Reading a nanobody interface on ribosomal protein bS6

A phenylalanine stands out from a strand of bS6, a protein of the bacterial small ribosomal subunit. That strand and the helical stretch beside it form the site for the nanobody examined here. All the structures and outcomes that follow come from a structural model, so they are plausible predictions that no experiment has checked.

Target sequence: MKSIEKNYEIMVILEKENALAKNGAFFDNFNKLLNSADGKALKESFWGERKFSYPIRKLEKGVYTVIEFECPPAKIKAIEGKLKLEKGVVRYMISQRSKGKSQK

Starting nanobody: QVQLVESGGGSVQAGGSLRLSCAASGRDVEYHRFAWFRQAPGKERENVAVIRVGGSSTYYAESVKGRFTISRDNAKNTVYLQMNSLKPEDTAVYYCAASNSGLLSYVSPEDFDYWGQGTQVTVSS

Predicted structure:
């Protein structure tokens, strides 16, 4: 019987050049990271470019994207450790998701 | 809020080639993935090819693999389908589709929010 996997969501804020054709490397690297952590990417959503309320690392805007994935909970900290080193990632936030689309 | 216009369809003989174009316009189109679908008379609409945001990854239906190539020009917001070694079985209306989200393991028409009007491709023996 395999370890229980949980559903997670990561919101990633990318520099624009890393979100377009040149930066498929982020998604490839993230998929590799998930695979090595016994996880799997399920869905991606691009929310587009957004201006920040305040500059982040001297940037005024970034591209918001969300990836839904599954992963053993014990591996989340290792994933975060690698994400902190990823070039072109302005910010990220990982949260655990409940099943279903509605919050009710 | 995304509009898609296909062009480049027509009639060719088997073994020939065609290049389809899909001009995309609207909000955030560069952050959309694109797909080509086709529908032959009496058949369900089927996926032909998909290209991810940025153009780094593509997927092809087995029936067209090696013969068709999907590509995108993000500067012109245009998606292409190069169709080589065409067969009579490729005869169909070809549709361009777009979405800003989708499952990574499976695509169907329900996964796409925006559609063009279609362009006819006819391949004769």
């Amino acid at each position: 019987m395999k370890s229980i996997e949980k559903n997670y969501e990561i919101m990633v804020i990318l520099e624009k050049e890393n979100a377009l054709a040149k930066n498929g490397a982020f998604f490839d690297n993230f998929n590799k990271l998930l695979n090595s952590a016994d996880g799997k990417a399920l869905k991606e959503s691009f929310w587009g470019e957004r201006k920040f309320s305040y500059p982040i690392r001297k940037l005024e805007k970034g591209v918001y994207t969300v990836i839904e994935f599954e992963c053993p909970p014990a591996k989340i900290k290792a994933i975060e450790g690698k994400l902190k080193l990823e070039k072109g990632v302005v910010r990220y936030m990982i949260s655990q998701r409940s099943k279903g689309k509605s919050q009710k | 809020q995304v509009q898609l216009v296909e062009s480049g369809g027509g009639s060719v003989q088997a073994g020939g080639s065609l290049r389809l174009s899909c001009a995309a316009s609207g909000r955030d189109v560069e952050y959309h993935r694109f797909a080509w679908f086709r529908q032959a008379p009496g058949k369900e609409r089927e996926n032909v090819a998909v290209i991810r945001v940025g153009g780094s990854s593509t997927y092809y239906a087995e029936s067209v693999k090696g013969r068709f190539t999907i590509s995108r020009d993000n500067a012109k917001n245009t998606v292409y389908l190069q169709m080589n070694s065409l067969k009579p079985e490729d005869t169909a209306v070809y549709y361009c589709a777009a979405s800003n989200s989708g499952l990574l393991s499976y695509v169907s028409p329900e996964d796409f929010d925006y559609w063009g009007q279609g362009t006819q491709v006819t391949v004769s023996s």

Positions are counted sequentially along each chain, not by an antibody numbering scheme. At the start, the nanobody's CDR3 loop runs along the target strand, with N100, G102 and L104 making backbone hydrogen bonds to target F46, E44 and L42, respectively. From CDR1, Y31 lies against target L20, F46, G48 and V63. From CDR2, V53 meets target F46, while R52 rests on target F27 and forms a salt bridge with target E44. All mutations are in the nanobody, and each variant is built from and compared with the working design, the best one so far.

What does G to K at position 54, in CDR2, do to the starting design?

Result: It is predicted to weaken binding greatly. G54 only grazes target L20 and A21, and with lysine the model finds no reliable placement for the nanobody. Glycine needs little room and allows backbone angles that other residues resist, so a long, charged side chain may crowd the target or distort the loop.

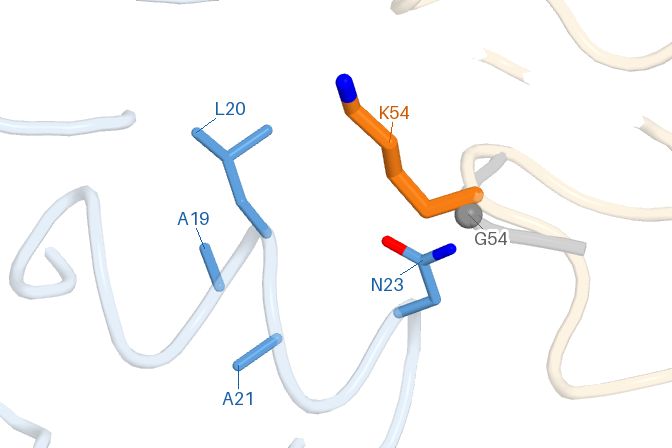
G to K at position 54 beside target A19, L20, A21 and N23, with the old side chain in gray, the new one in orange and target residues in blue. Dashes in these pictures mark polar contacts in a single prediction; the description keeps to bonds found in a majority of the models.

How does a variant with V to I at position 53 and G to I at position 54 fare?

Result: It underperforms in silico. Its placement is uncertain, so nothing can be said about what replaces the contact between V53 and target F46. Both mutations add bulk to neighbouring CDR2 positions, which suggests crowding, but the pair does not show which is responsible.

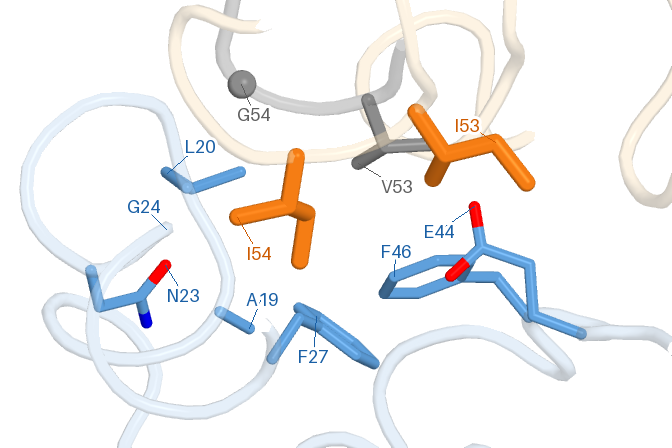
V to I at position 53 and G to I at position 54, laid onto the earlier pose near target L20, F27, E44 and F46.

What happens with V to L at position 53 alone?

Result: This variant ranks lower, again without a dependable pose. Leucine is hydrophobic like valine, but it is longer and branches farther from the backbone. The space beside target F46 seems to suit the more compact residue.

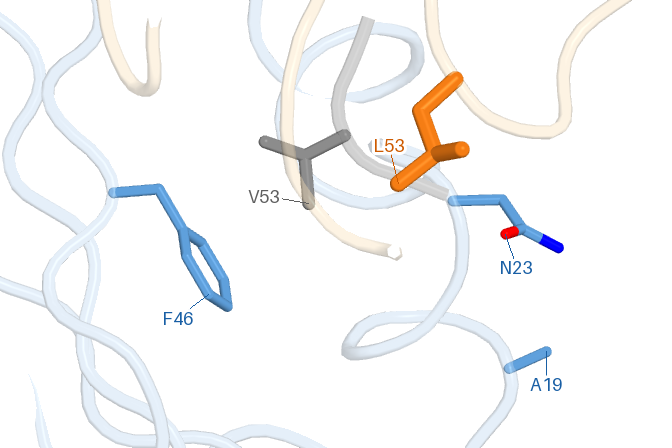
V to L at position 53 with target A19, N23 and F46.

Where does R to Y at position 52 leave the design?

Result: The mutation is expected to reduce affinity, and the model cannot settle on a complex. Arginine does double duty here, lying against target F27 while pairing its charge with target E44. Tyrosine could in principle meet the ring but cannot make the salt bridge, a likely cost. The starting sequence remains the working design.

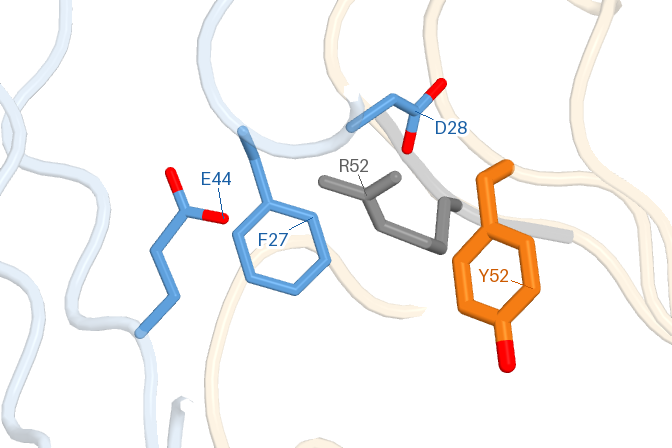
R to Y at position 52 with target F27, D28 and E44.

What follows from Y to W at position 31, in CDR1, together with L to W at position 104, in CDR3?

Result: The variant ranks about level with the working design and is not kept. W31 retains the tyrosine's partners and also reaches target K16 and A19. W104 keeps the backbone hydrogen bond to target L42 and stays against A41 and E44, but trades packing with L42 and K43 for target F27, N31 and I67. Both large rings can be accommodated, yet their wider reach brings no net gain.

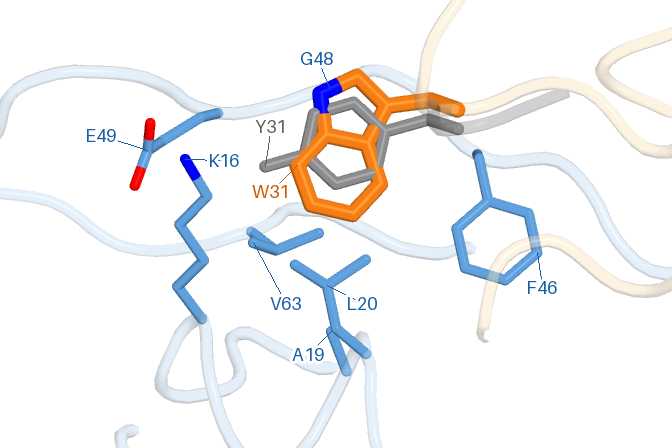
Y to W at position 31 among target K16, A19, L20, F46, G48 and V63.

How do Y to N at position 31 and L to R at position 104 compare?

Result: Together they score far below the working design, and no convincing complex emerges. Asparagine removes the ring from the largely nonpolar patch around target L20, F46 and V63. Arginine puts a positive charge where leucine lay close to target K43. Either could be responsible.

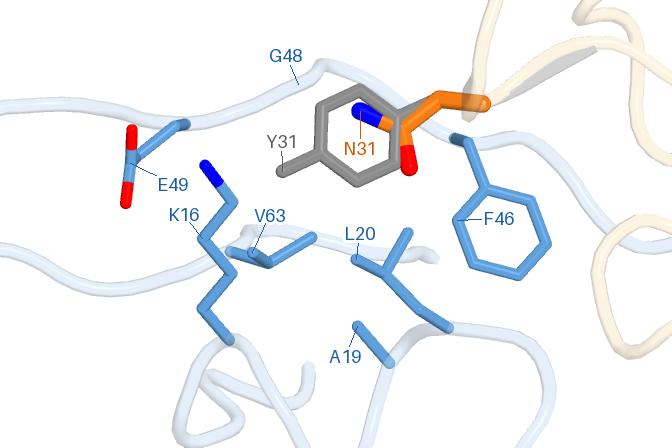
Y to N at position 31, laid onto the earlier pose near target L20, F46, G48 and V63.

What is the effect of Y to F at position 31?

Result: It is predicted to strengthen binding. F31 keeps the contacts with target L20, F46, G48 and V63 and adds K16 and E49. The only chemical difference is the missing hydroxyl, which had no evident hydrogen bond to the target, so the plain ring probably settles more easily into this patch. This variant becomes the working design.

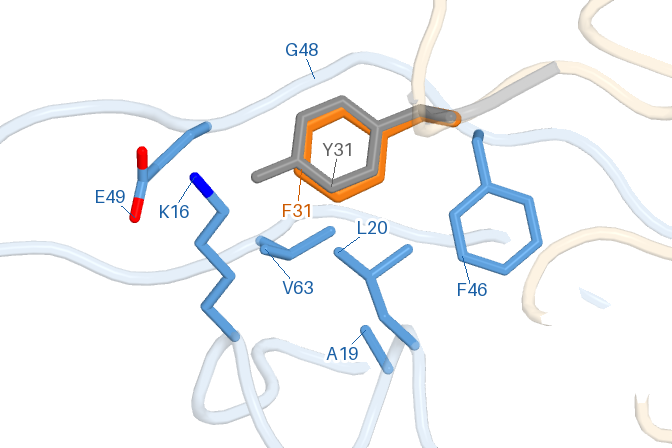
Y to F at position 31 among target K16, L20, F46, G48, E49 and V63.

What comes of R to L at position 52 combined with N to T at position 100?

Result: The pair ranks far lower and has no trustworthy pose. Leucine cannot form the salt bridge with target E44. N100 has been hydrogen bonding to the backbone of target F46 through both its main chain and its side chain, and the shorter, branched threonine may disturb that geometry. The loss cannot be divided between them.

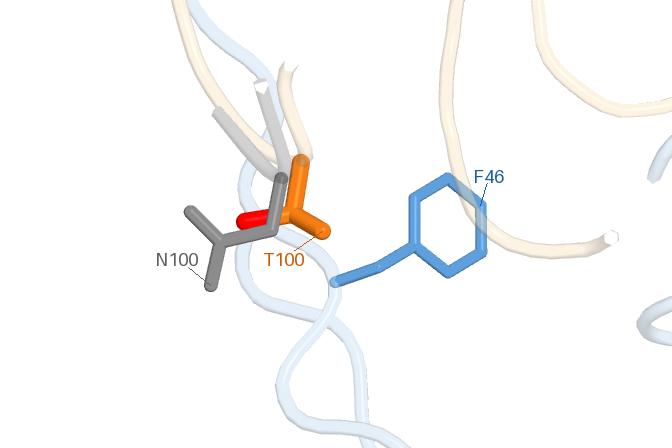
N to T at position 100 beside target F46.

How does the design respond to N to W at position 100 and G to W at position 102?

Result: Affinity is expected to fall sharply, and the model is unsure where the nanobody sits. These positions supply the backbone hydrogen bonds to target F46 and E44. Such bonds need the chains to lie close together, and bulky rings, particularly one replacing glycine, may hold them apart.

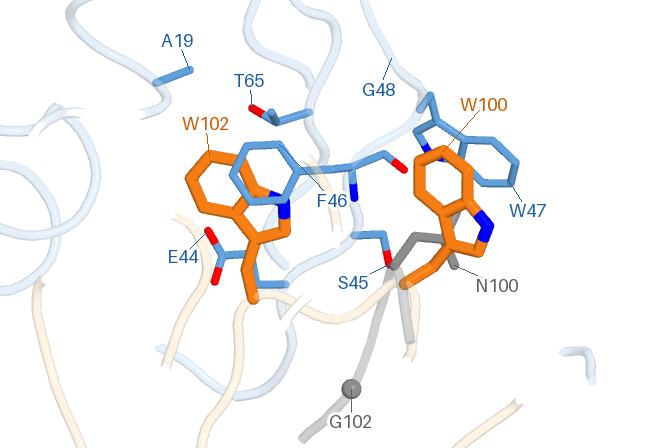
N to W at position 100 and G to W at position 102, laid onto the earlier pose along target E44, S45, F46, W47 and G48.

What does S to T at position 56, in CDR2, change?

Result: The variant scores below the working design. Serine and threonine both lie against target K22, so the contacts do not explain the drop.

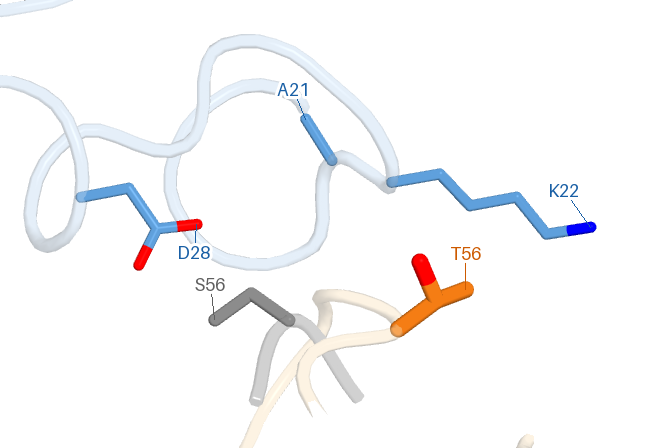
S to T at position 56 near target A21, K22 and D28.

How does F to I at position 31 fare?

Result: It underperforms by a wide margin in silico, leaving no well-defined complex. F31 spans the surface from target L20 and F46 across G48 to V63. Isoleucine is also hydrophobic, but shorter and not flat. Since tyrosine, tryptophan and phenylalanine all fit here, the patch appears to call for an aromatic ring.

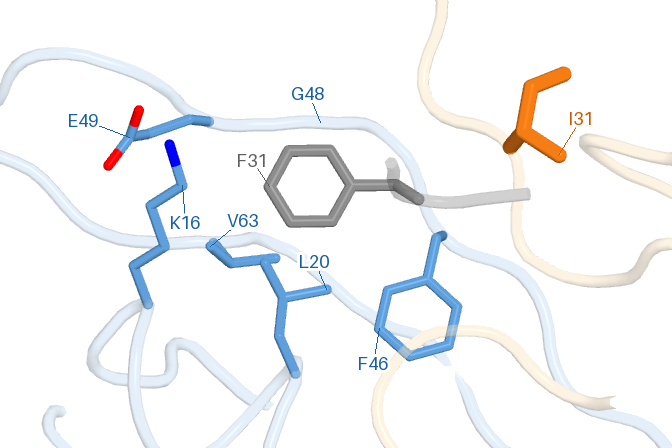
F to I at position 31, laid onto the earlier pose near target K16, L20, F46, G48 and V63.

What happens with D to N at position 28, in CDR1, and N to S at position 100?

Result: Predicted binding is essentially unchanged, and the working design stays. The nanobody's N28 skims target W47, G48 and E49 just as its aspartate did. S100 loses the side-chain hydrogen bond to target F46 but keeps the one between backbones. Unless the mutations offset each other, neither that side-chain bond nor the charge at position 28 is essential.

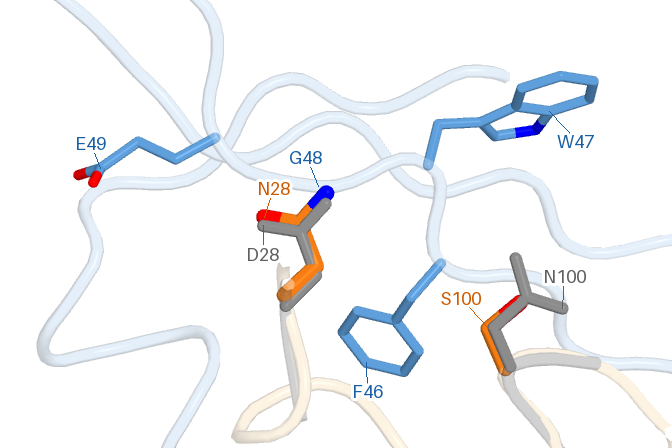
D to N at position 28 and N to S at position 100 with target F46, W47, G48 and E49.

What do N to M at position 100 and Y to Q at position 106 do together?

Result: This variant outperforms the working design in silico. M100 preserves the backbone hydrogen bond to target F46 and replaces the side-chain bond with packing against F46 and W47. A flexible, nonpolar chain is a natural partner for those rings. Q106 brushes target L42, whereas the tyrosine had no lasting contact.

The loop also rearranges: the nanobody's L103 picks up target A41 and L42, while L104 loses both, including its backbone hydrogen bond. The methionine is an appealing explanation, but neither mutation is tested alone. Both are carried into the new working design.

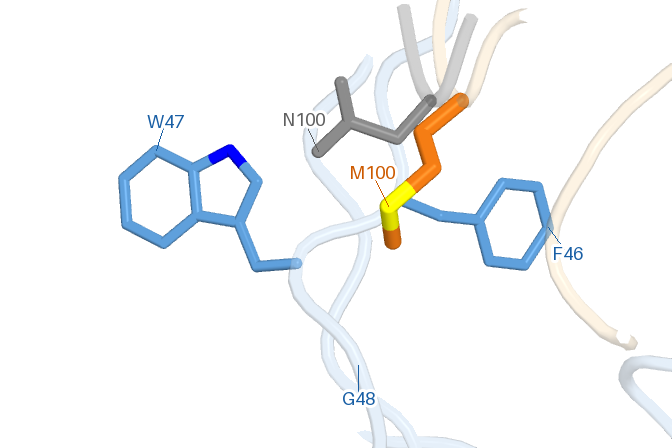
N to M at position 100 with target F46, W47 and G48.

What follows from D to L at position 28?

Result: Binding is predicted to weaken greatly, and the pose becomes unreliable. The nanobody's D28 makes only a glancing contact with target G48, so lost contacts hardly account for this. Given that asparagine is tolerated, a small polar residue may help to shape CDR1 or suit its exposure to solvent.

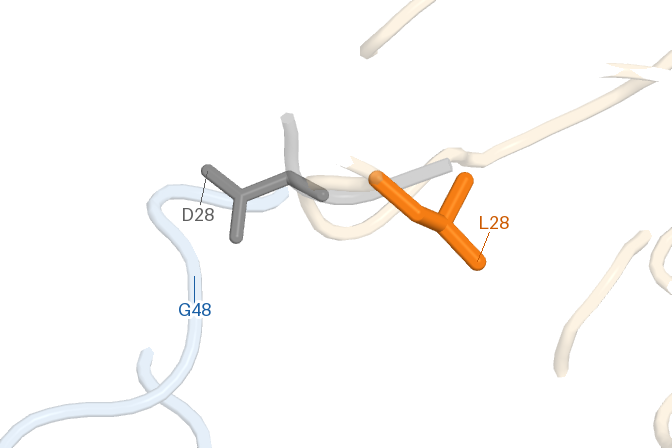
D to L at position 28, laid onto the earlier pose beside target G48.

How does F to Y at position 31 with R to K at position 52 compare?

Result: The variant ranks far lower. Y31 keeps target L20, F46, G48 and V63 but loses E49. K52 preserves the salt bridge to target E44 but no longer lies against F27. Tyrosine has already scored below phenylalanine, so it probably contributes. The lysine may add to the loss, since it has arginine's charge without its reach and flat end group.

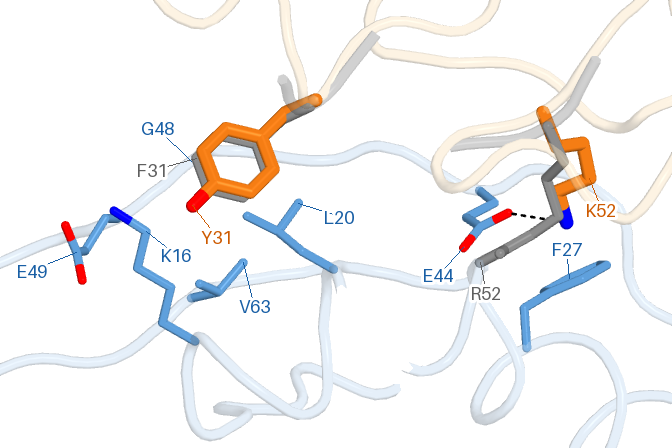
F to Y at position 31 and R to K at position 52 with target L20, F27, E44, G48, E49 and V63.

What comes of D to W at position 28 and F to S at position 31?

Result: These mutations are expected to reduce affinity severely, and the model offers no firm placement. Serine leaves the patch around target L20, F46 and V63 without a ring, while tryptophan puts bulk where leucine has already fared poorly. Both fit earlier patterns, though their shares are unknown.

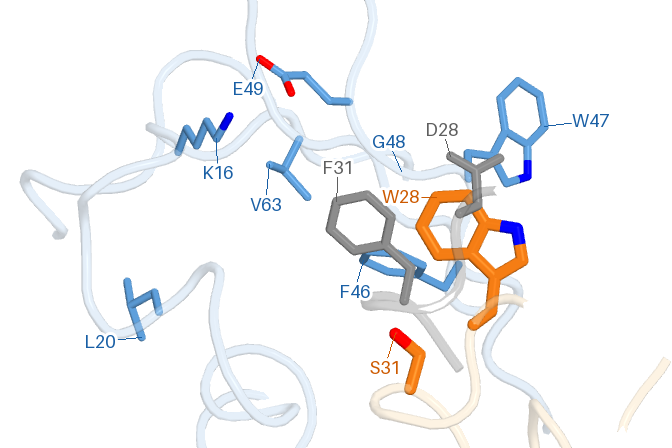
D to W at position 28 and F to S at position 31 near target L20, F46, W47, G48 and V63.

What is the effect of L to F at position 103, in CDR3?

Result: It scores below the working design and is not kept. L103 nestles against target F27, A41, L42 and K43, whereas F103 retains only K43. The nanobody's L104 moves in to meet target F27 and A41 and regains its backbone hydrogen bond to L42. The rigid ring seems not to fit the leucine's place, and the shift of its neighbour does not compensate.

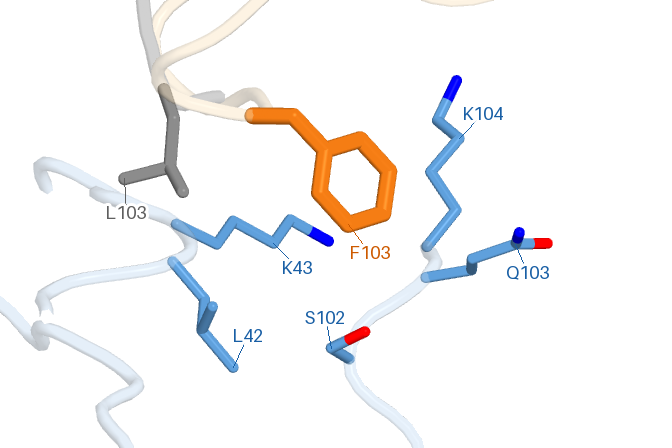
L to F at position 103, with the old binder laid onto the new pose, near target L42, K43, S102, Q103 and K104.

The best design overall carries Y to F at position 31, N to M at position 100 and Y to Q at position 106. It ranks far above the start, and its interface is modelled with confidence.

Final nanobody: QVQLVESGGGSVQAGGSLRLSCAASGRDVEFHRFAWFRQAPGKERENVAVIRVGGSSTYYAESVKGRFTISRDNAKNTVYLQMNSLKPEDTAVYYCAASMSGLLSQVSPEDFDYWGQGTQVTVSS

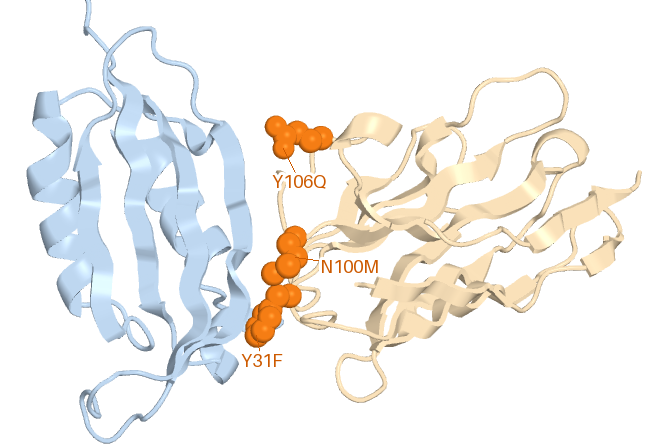
The final complex, with the target in pale blue, the nanobody in pale orange and the side chains that differ from the start as orange spheres.

The predictions favor a binder that pairs its backbone with the target strand, through positions 100 and 102 to target F46 and E44, and surrounds F46 with well-fitting nonpolar side chains. That means an aromatic ring at position 31, preferably phenylalanine, and a compact valine at 53. Methionine at 100, reaching target F46 and W47, is favored in company with glutamine at 106. Arginine at 52 serves both target F27 and E44, and leucine at 103 covers target F27, A41, L42 and K43. At the rim of the best design, E30 forms a salt bridge with target K16, though it also lies near the like-charged E49, and S56 hydrogen bonds to target D28.

The predictions argue against removing the ring at position 31, replacing the arginine at 52, or enlarging the residues at 53, 56 and 103. They also favor keeping the glycines at 54 and 102, although 102 is only changed as part of a pair, and a small polar residue at the nanobody's position 28. Even positions that scarcely meet the target can be costly places to add bulk.